# Substitutions in a nanobody against a Nostoc RidA family protein

The target was a RidA family protein from an unclassified Nostoc, and the sequence used may represent one domain of it.

Target sequence: MSYREVIIPKGMEILFEKFHYCPGIKVGNTLYISGQVGRDENLQVVKGIEAQFVQAFENVNLVLEAGGATFDNVVEMMTYHVTGAGLGELQTEAIASSQSPNIIPFLPIFMQVKDRYFTNNFPTWTGLGVVGLSTPGLIVEIKCMAIVDS

Starting nanobody (VHH): QVQLVETGGGLVQAGGSLRLSCAASGRTSILLLMAWFRQAPGTEREFVALISFGGTAYYADSVKGRFVISRDNDKNMAYLQMNSLKSEDTAIYYCGAAVKRDSRIGRRVEGYDYWGQGTQVTVSS

Predicted starting complex, target first:
């Protein structure tokens, strides 16, 4: 008997079929969500800092909805932010923004975007700086876990 | 400050089609939701359709299969293609936009931060 349900939103079938991982797995009332990045449905990295953050959250939402959840159900969020040379041409803009004493670039913009998705229930959060993500130009990956109401 | 301007309203015969446009202008963060609501005389403003920044659309039951919402994120535009129009579709159509995405109120007036002035759609029988 399978204890788990594979969750594949429309448009993410290739991840399961070709790349052999699940966009989401539901076990009982717990929804495990693969890390989401700011790429569009054509797998292209979205340009613009705020737009890329928004796209990453919209991709989390696709898995949430397919699993019967919303952002109000998210209890844990981990975020991985590209730093330093890994930003490529965005490195100059990260330095110029100088609004954050943190090593995580564009954190004030990320915080503002996050607050537009978590409007009622706030998740636990760990944010990390990383040297890179799977595709050049990506600046964030968002990993969430949700508890679906029973 | 965001301004929303609706265009494309008018008089149309039952069974006809009309396309509404909503242009968003002003300095703002990305609009996570854009939506169409409508209000006939003597009624409350009712949800018609919404579309997320990522392109996911939701519709009221009364318009499913007849109306199509879309958006162009580069131009900050939303569109409502209205087909097979009925006299019951006669209303002032309002464009709404939200900077937050609250799943509990996204189909309600309270979920939207900005509103246009509306455009009249009149369907003659």
């Amino acid at each position: 008997m399978s204890y788990r349900e594979v969750i594949i939103p429309k448009g993410m079938e290739i991840l399961f079929e070709k790349f052999h991982y699940c966009p989401g797995i539901k076990v009982g009332n717990t929804l495990y969500i693969s890390g989401q990045v700011g790429r569009d449905e054509n797998l292209q990295v979205v340009k613009g800092i705020e737009a890329q953050f928004v796209q990453a959250f919209e991709n989390v939402n696709l898995v949430l909805e397919a699993g019967g959840a919303t952002f109000d159900n998210v209890v844990e969020m981990m975020t991985y932010h590209v730093t330093g040379a890994g930003l490529g041409e965005l490195q100059t803009e990260a330095i110029a923004s100088s609004q954050s004493p943190n090593i995580i670039p564009f954190l004030p913009i990320f915080m503002q975007v996050k607050d537009r998705y978590f409007t009622n229930n706030f998740p636990t959060w760990t944010g990390l700086g990383v040297v890179g993500l799977s595709t050049p130009g990506l600046i964030v990956e968002i990993k969430c876990m949700a508890i679906v109401d029973s | 400050q965001v301004q929303l301007v609706e265009t494309g309203g008018g008089l149309v015969q039952a069974g006809g089609s009309l396309r509404l446009s909503c242009a968003a202008s002003g300095r703002t963060s990305i609009l996570l939701l854009m939506a169409w609501f409508r209000q006939a005389p003597g009624t409350e403003r009712e949800f018609v359709a919404l579309i997320s920044f990522g392109g996911t659309a939701y519709y009221a039951d009364s318009v499913k299969g007849r109306f199509v919402i879309s958006r162009d994120n580069d131009k900050n535009m939303a569109y409502l293609q209205m087909n097979s129009l009925k006299s019951e579709d006669t209303a002032i159509y309002y464009c709404g936009a939200a900077v937050k995405r609250d799943s509990r109120i996204g189909r309600r007036v309270e979920g939207y931060d900005y509103w246009g002035q509306g455009t009249q759609v009149t369907v003659s029988s």

Residues are numbered sequentially along each chain, without an antibody numbering scheme. The site on the target was largely helical. It included the acidic residues E50, E58, E65 and D72, the nonpolar or aromatic residues A51, V54, F71 and Y117, and also N61 and R116. Loops supplied T70, T119 and N120.

Each variant was made from the best design so far, called the working design, and compared with it. All structures and binding changes described here were predicted by computation, not observed in experiments.

## L32F

When L32F was introduced, the predicted verdict for binding was severe impairment. In the starting nanobody, L32 of CDR1 lay against target residues V54, R116 and Y117. With phenylalanine there, the complex could not be modelled reliably. The larger, rigid ring may have fitted poorly in the space that leucine occupied, and L32 was retained.

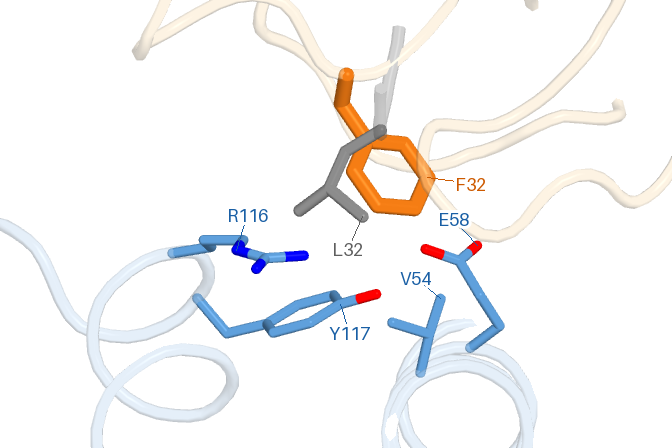
L32F is shown with target residues V54, E58, R116 and Y117, with the old side chain gray, the new one orange and the target's residues blue. Throughout, dashed lines are the polar contacts of just the one model drawn; the text goes by what most predictions agree on, which may be fewer bonds.

## R101L

With R101L engineered into CDR3, the target was predicted to find the nanobody a looser partner. R101 had formed salt bridges with target E58 and E65, rested against Y117 and shared a backbone hydrogen bond with R116. Leucine could not supply the salt bridges, although no dependable binding geometry emerged to show what else changed. The substitution was discarded.

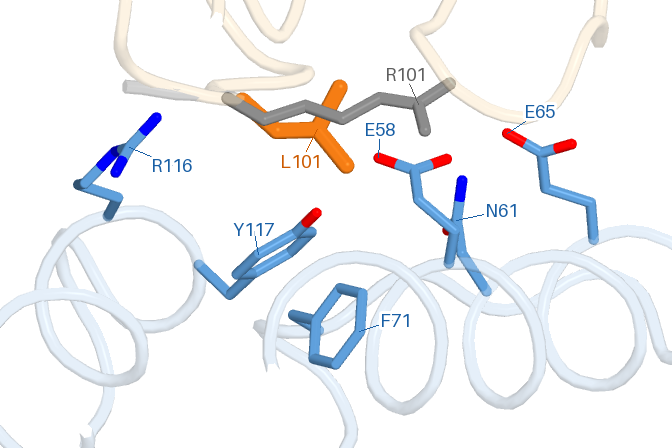
R101L is shown among target residues including E58, E65, R116 and Y117.

## R101Y

The R101Y variant was dropped, as it was predicted to bind worse. Tyrosine likewise removed the charge that had paired with target E58 and E65. The nanobody's placement was uncertain, so no contacts could be assigned to the new ring.

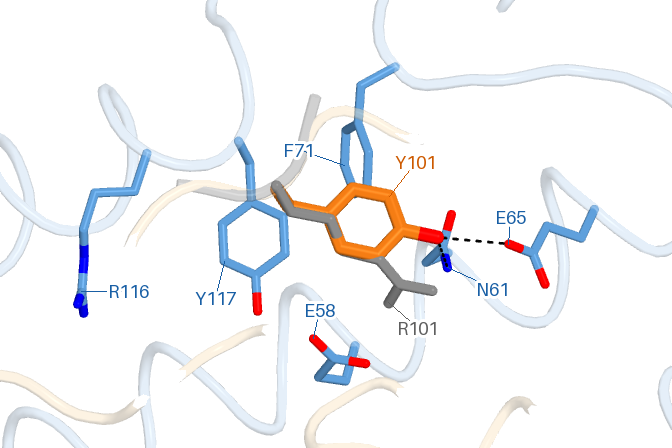
R101Y is shown with target residues E58, N61, E65, F71, R116 and Y117.

## I30H and Y58V

In the variant combining I30H and Y58V, predicted recognition of the target was far poorer. I30 in CDR1 had nestled against target E50, A51 and V54, with backbone hydrogen bonds to E50 and R116. Y58 in CDR2 had lain against target E65 and hydrogen-bonded to it. Histidine is more polar than isoleucine, and valine lacks tyrosine's reach and hydroxyl, so either could have been responsible. No reliable complex was obtained, and neither was kept.

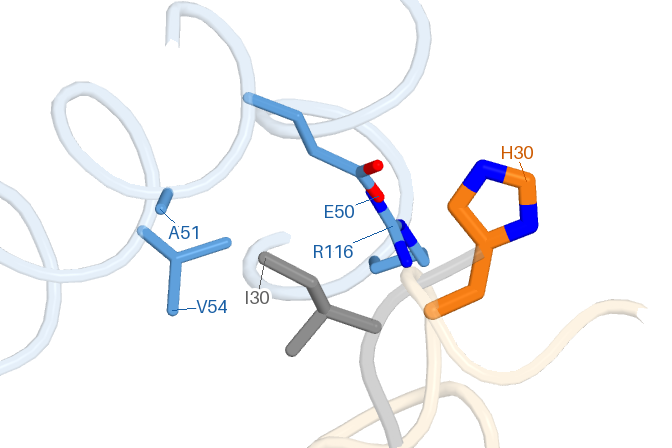
I30H is shown near target E50, A51, V54 and R116, with the variant superimposed on the earlier design's pose.

## I30T and R101Y

Introducing I30T with R101Y brought a large predicted impairment, and the pair was rejected. Threonine offered less nonpolar surface to target A51 and V54, while tyrosine again removed the arginine's charge. R101Y alone had been less damaging, suggesting that I30T added to the loss, but the modelled complex was too uncertain to show how.

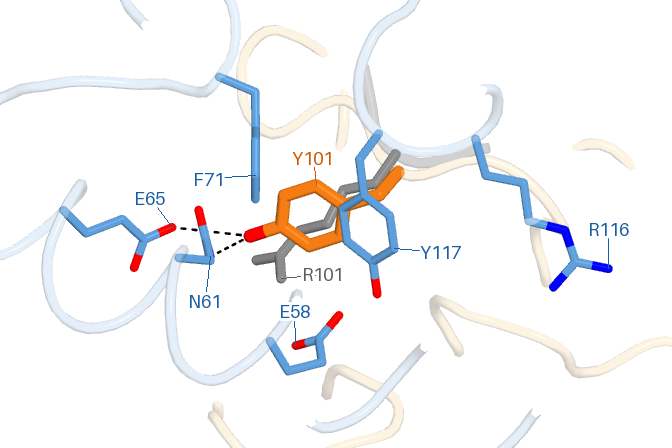
The R101Y substitution of this pair is shown with target residues including E58, E65 and Y117.

## G106K

With G106K, the target was expected to find the nanobody a tighter partner. G106 in CDR3 had made no consistent contact, whereas lysine reached target E65 and formed a salt bridge. Elsewhere, binder D102 gained a hydrogen bond to target T119, and binder I30 lost contact with target V54. An added positive charge plausibly suited this acidic surface. The variant became the working design.

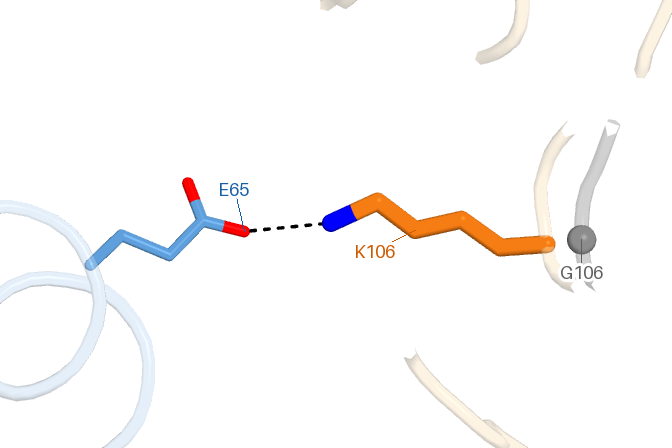
G106K is shown beside target E65.

## R101F

The R101F variant was a keeper, predicted to bind far better. In the working design, R101 had retained its salt bridge with target E58 but no longer paired with E65. Phenylalanine gave up E58, preserved the Y117 contact and the backbone hydrogen bond to R116, and settled against target N61 and F71. Binder I30 also regained target V54.

The ring probably filled a partly nonpolar recess better than arginine did. Leucine may have had an unsuitable shape, and tyrosine an awkward hydroxyl. Both, however, were tried before G106K, so the lysine may also have made the arginine easier to replace. The working design now carried G106K and R101F.

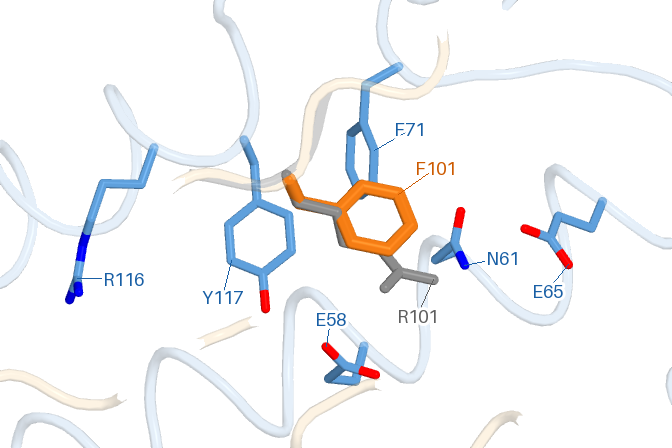
R101F is shown with target residues E58, N61, E65, F71, R116 and Y117.

## F101S

In the F101S variant, computed recognition was poorer. Serine maintained the backbone bond to target R116 and the contact with Y117, but did not reach N61 or F71. Binder F53 also lost contact with target A51, while binder S103 gained a hydrogen bond to target D72. The result supported a role for the ring's bulk, and F101 stayed.

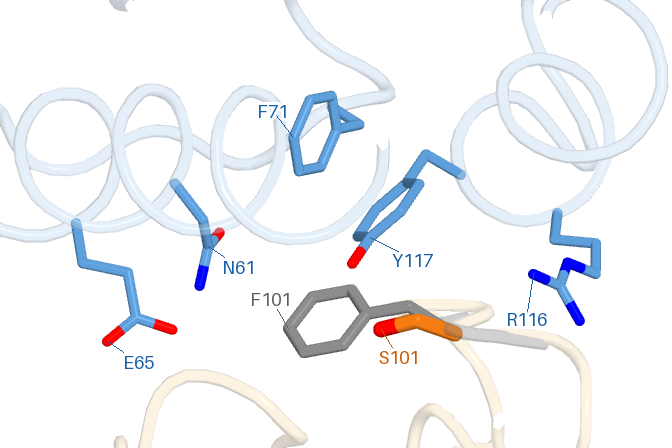
F101S is shown with target residues N61, E65, F71, R116 and Y117.

## R104H

When R104H was introduced, the predicted verdict was essentially no change. In the working design, this CDR3 arginine had formed a salt bridge with target D72 and leaned on N120. Histidine hydrogen-bonded to D72 instead, and binder F53 gained a backbone hydrogen bond to target E58. The exchanges apparently balanced, and R104 was retained.

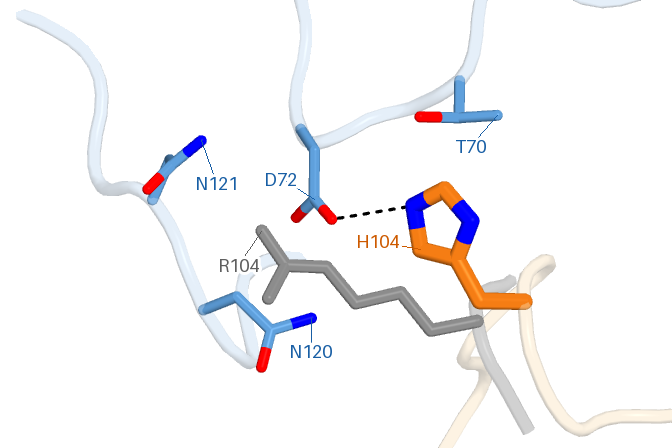
R104H is shown with target residues T70, D72, N120 and N121.

## I30L

With I30L, the target was predicted to find the nanobody a largely unchanged partner. Leucine still met target E50 and A51 and kept the backbone bond to R116, but lost the V54 contact and the backbone bond to E50. A new backbone hydrogen bond from binder F53 to target E58 may have compensated. The working design kept isoleucine.

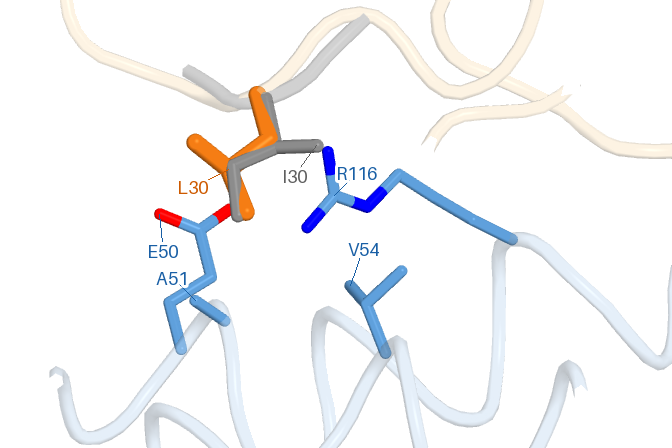
I30L is shown with target residues E50, A51, V54 and R116.

## T28H and V99R

The variant carrying T28H and V99R was kept, with better predicted binding. Position 28 in CDR1 made no persistent contact before or after, and position 99 in CDR3 only grazed target R116 as either valine or arginine. Binder S29 gained a hydrogen bond to R116, which hinted at an indirect effect on loop shape. The substituted residues' own contacts did not explain the gain, and neither could be credited alone. Both joined the working design.

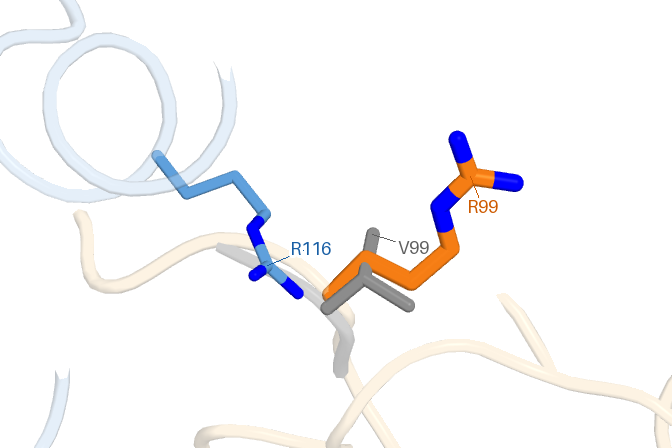
V99R is shown beside target R116.

## I30L and Y58R

In the variant combining I30L and Y58R, modelled recognition was far poorer. Leucine again lacked the contact with target V54. Binder Y58 had lain against target E65 and hydrogen-bonded to both N61 and E65, whereas arginine made only a salt bridge to E65. Binder K106, whose bridge to E65 had lapsed in the working design, regained it.

Because I30L had been tolerated in the previous working design, Y58R was the likelier cause. Charge pairing apparently could not replace the tyrosine's ring and hydroxyl. Both substitutions were discarded.

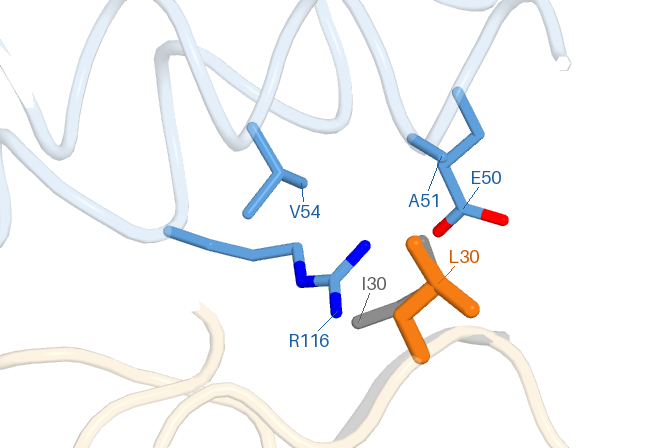
The I30L substitution of this pair is shown with target E50, A51, V54 and R116.

## G55S and F101K

When G55S and F101K were introduced together, the computed verdict was severe impairment. S55 in CDR2 just brushed target E41, where glycine had made no lasting contact. K101 formed a salt bridge with target E58 and preserved the R116 and Y117 interactions, but lost N61 and F71. Binder K106 regained target E65, while the hydrogen bonds from binder G54 to target E58 and from binder Y58 to target N61 disappeared. Loss of the ring was a plausible cause, as with F101S, although G55S could have contributed. Neither was adopted.

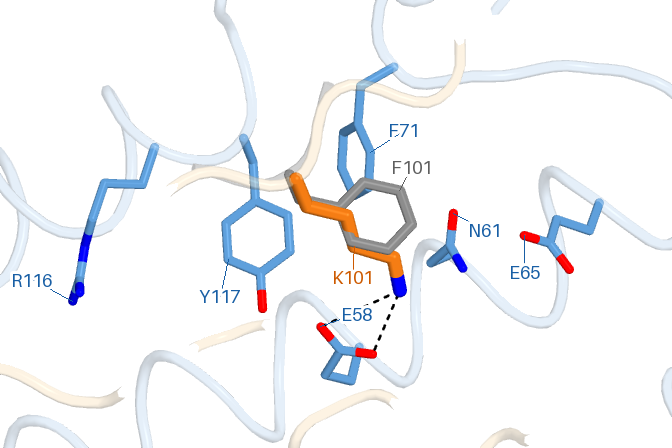
F101K is shown with target residues including E58, N61, F71 and Y117.

## K100G and D102I

With K100G and D102I engineered into CDR3, the target was expected to find the nanobody a much looser partner. K100 had rested against target R116 and T119. D102 had hydrogen-bonded to target T119 and N120, despite lying near the similarly charged D72. Any relief of that repulsion was perhaps outweighed by lost contacts or by glycine's flexibility. The variant could not be placed on the target with confidence and was rejected.

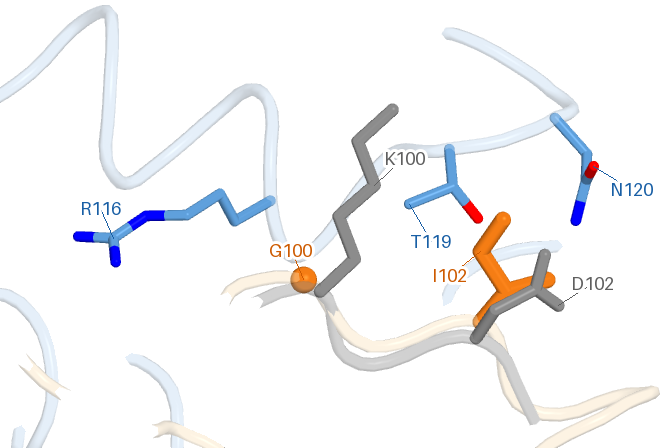
K100G and D102I are shown near target R116, T119 and N120, with the variant superimposed on the earlier design's pose.

## S29N and G55L

The S29N and G55L variant offered no clear gain or loss in predicted binding. Asparagine replaced the serine's hydrogen bond to target R116 with glancing contacts to E50, Q112 and R116. Leucine, replacing a glycine with no regular partner, only skimmed target E41. Both positions appeared peripheral, and the working design was left unchanged.

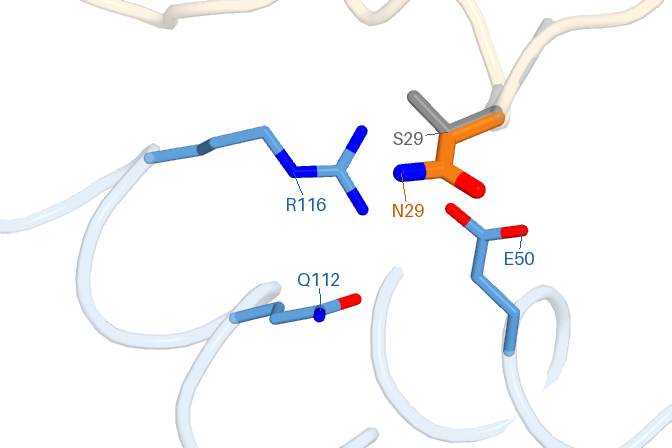
S29N is shown with target residues E50, Q112 and R116.

## The final design and the target's preferences

The best design carried T28H, V99R, R101F and G106K. It was predicted to bind far better than the starting nanobody, and its interface was modelled with confidence.

Final sequence: QVQLVETGGGLVQAGGSLRLSCAASGRHSILLLMAWFRQAPGTEREFVALISFGGTAYYADSVKGRFVISRDNDKNMAYLQMNSLKSEDTAIYYCGAARKFDSRIKRRVEGYDYWGQGTQVTVSS

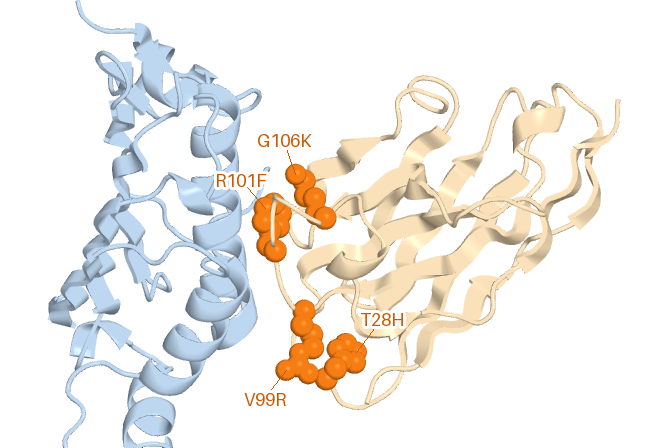
The final complex is shown with the target pale blue, the binder pale orange and the side chains of T28H, V99R, R101F and G106K as orange spheres.

The predictions favored phenylalanine at binder position 101, with its ring against target N61, F71 and Y117 and its backbone bonded to R116. In CDR1 they favored aliphatic side chains: isoleucine or leucine at 30, beside target E50 and A51, and leucine at 32, against V54, R116 and Y117. Paired substitutions suggested keeping binder Y58 for target N61 and E65, and binder K100 and D102 for the region around target T119. Lysine at binder 106 helped, although its salt bridge was absent from the final model, and H28 with R99 helped as a pair. Binder positions 29, 55 and 104 tolerated some change.

The predictions disfavored a bulky ring at binder position 32, serine at 101 and, less certainly, polar residues at 30. Despite the site's acidity, variants that traded the aromatic contacts at binder 58 or 101 for a salt bridge were predicted to bind much worse.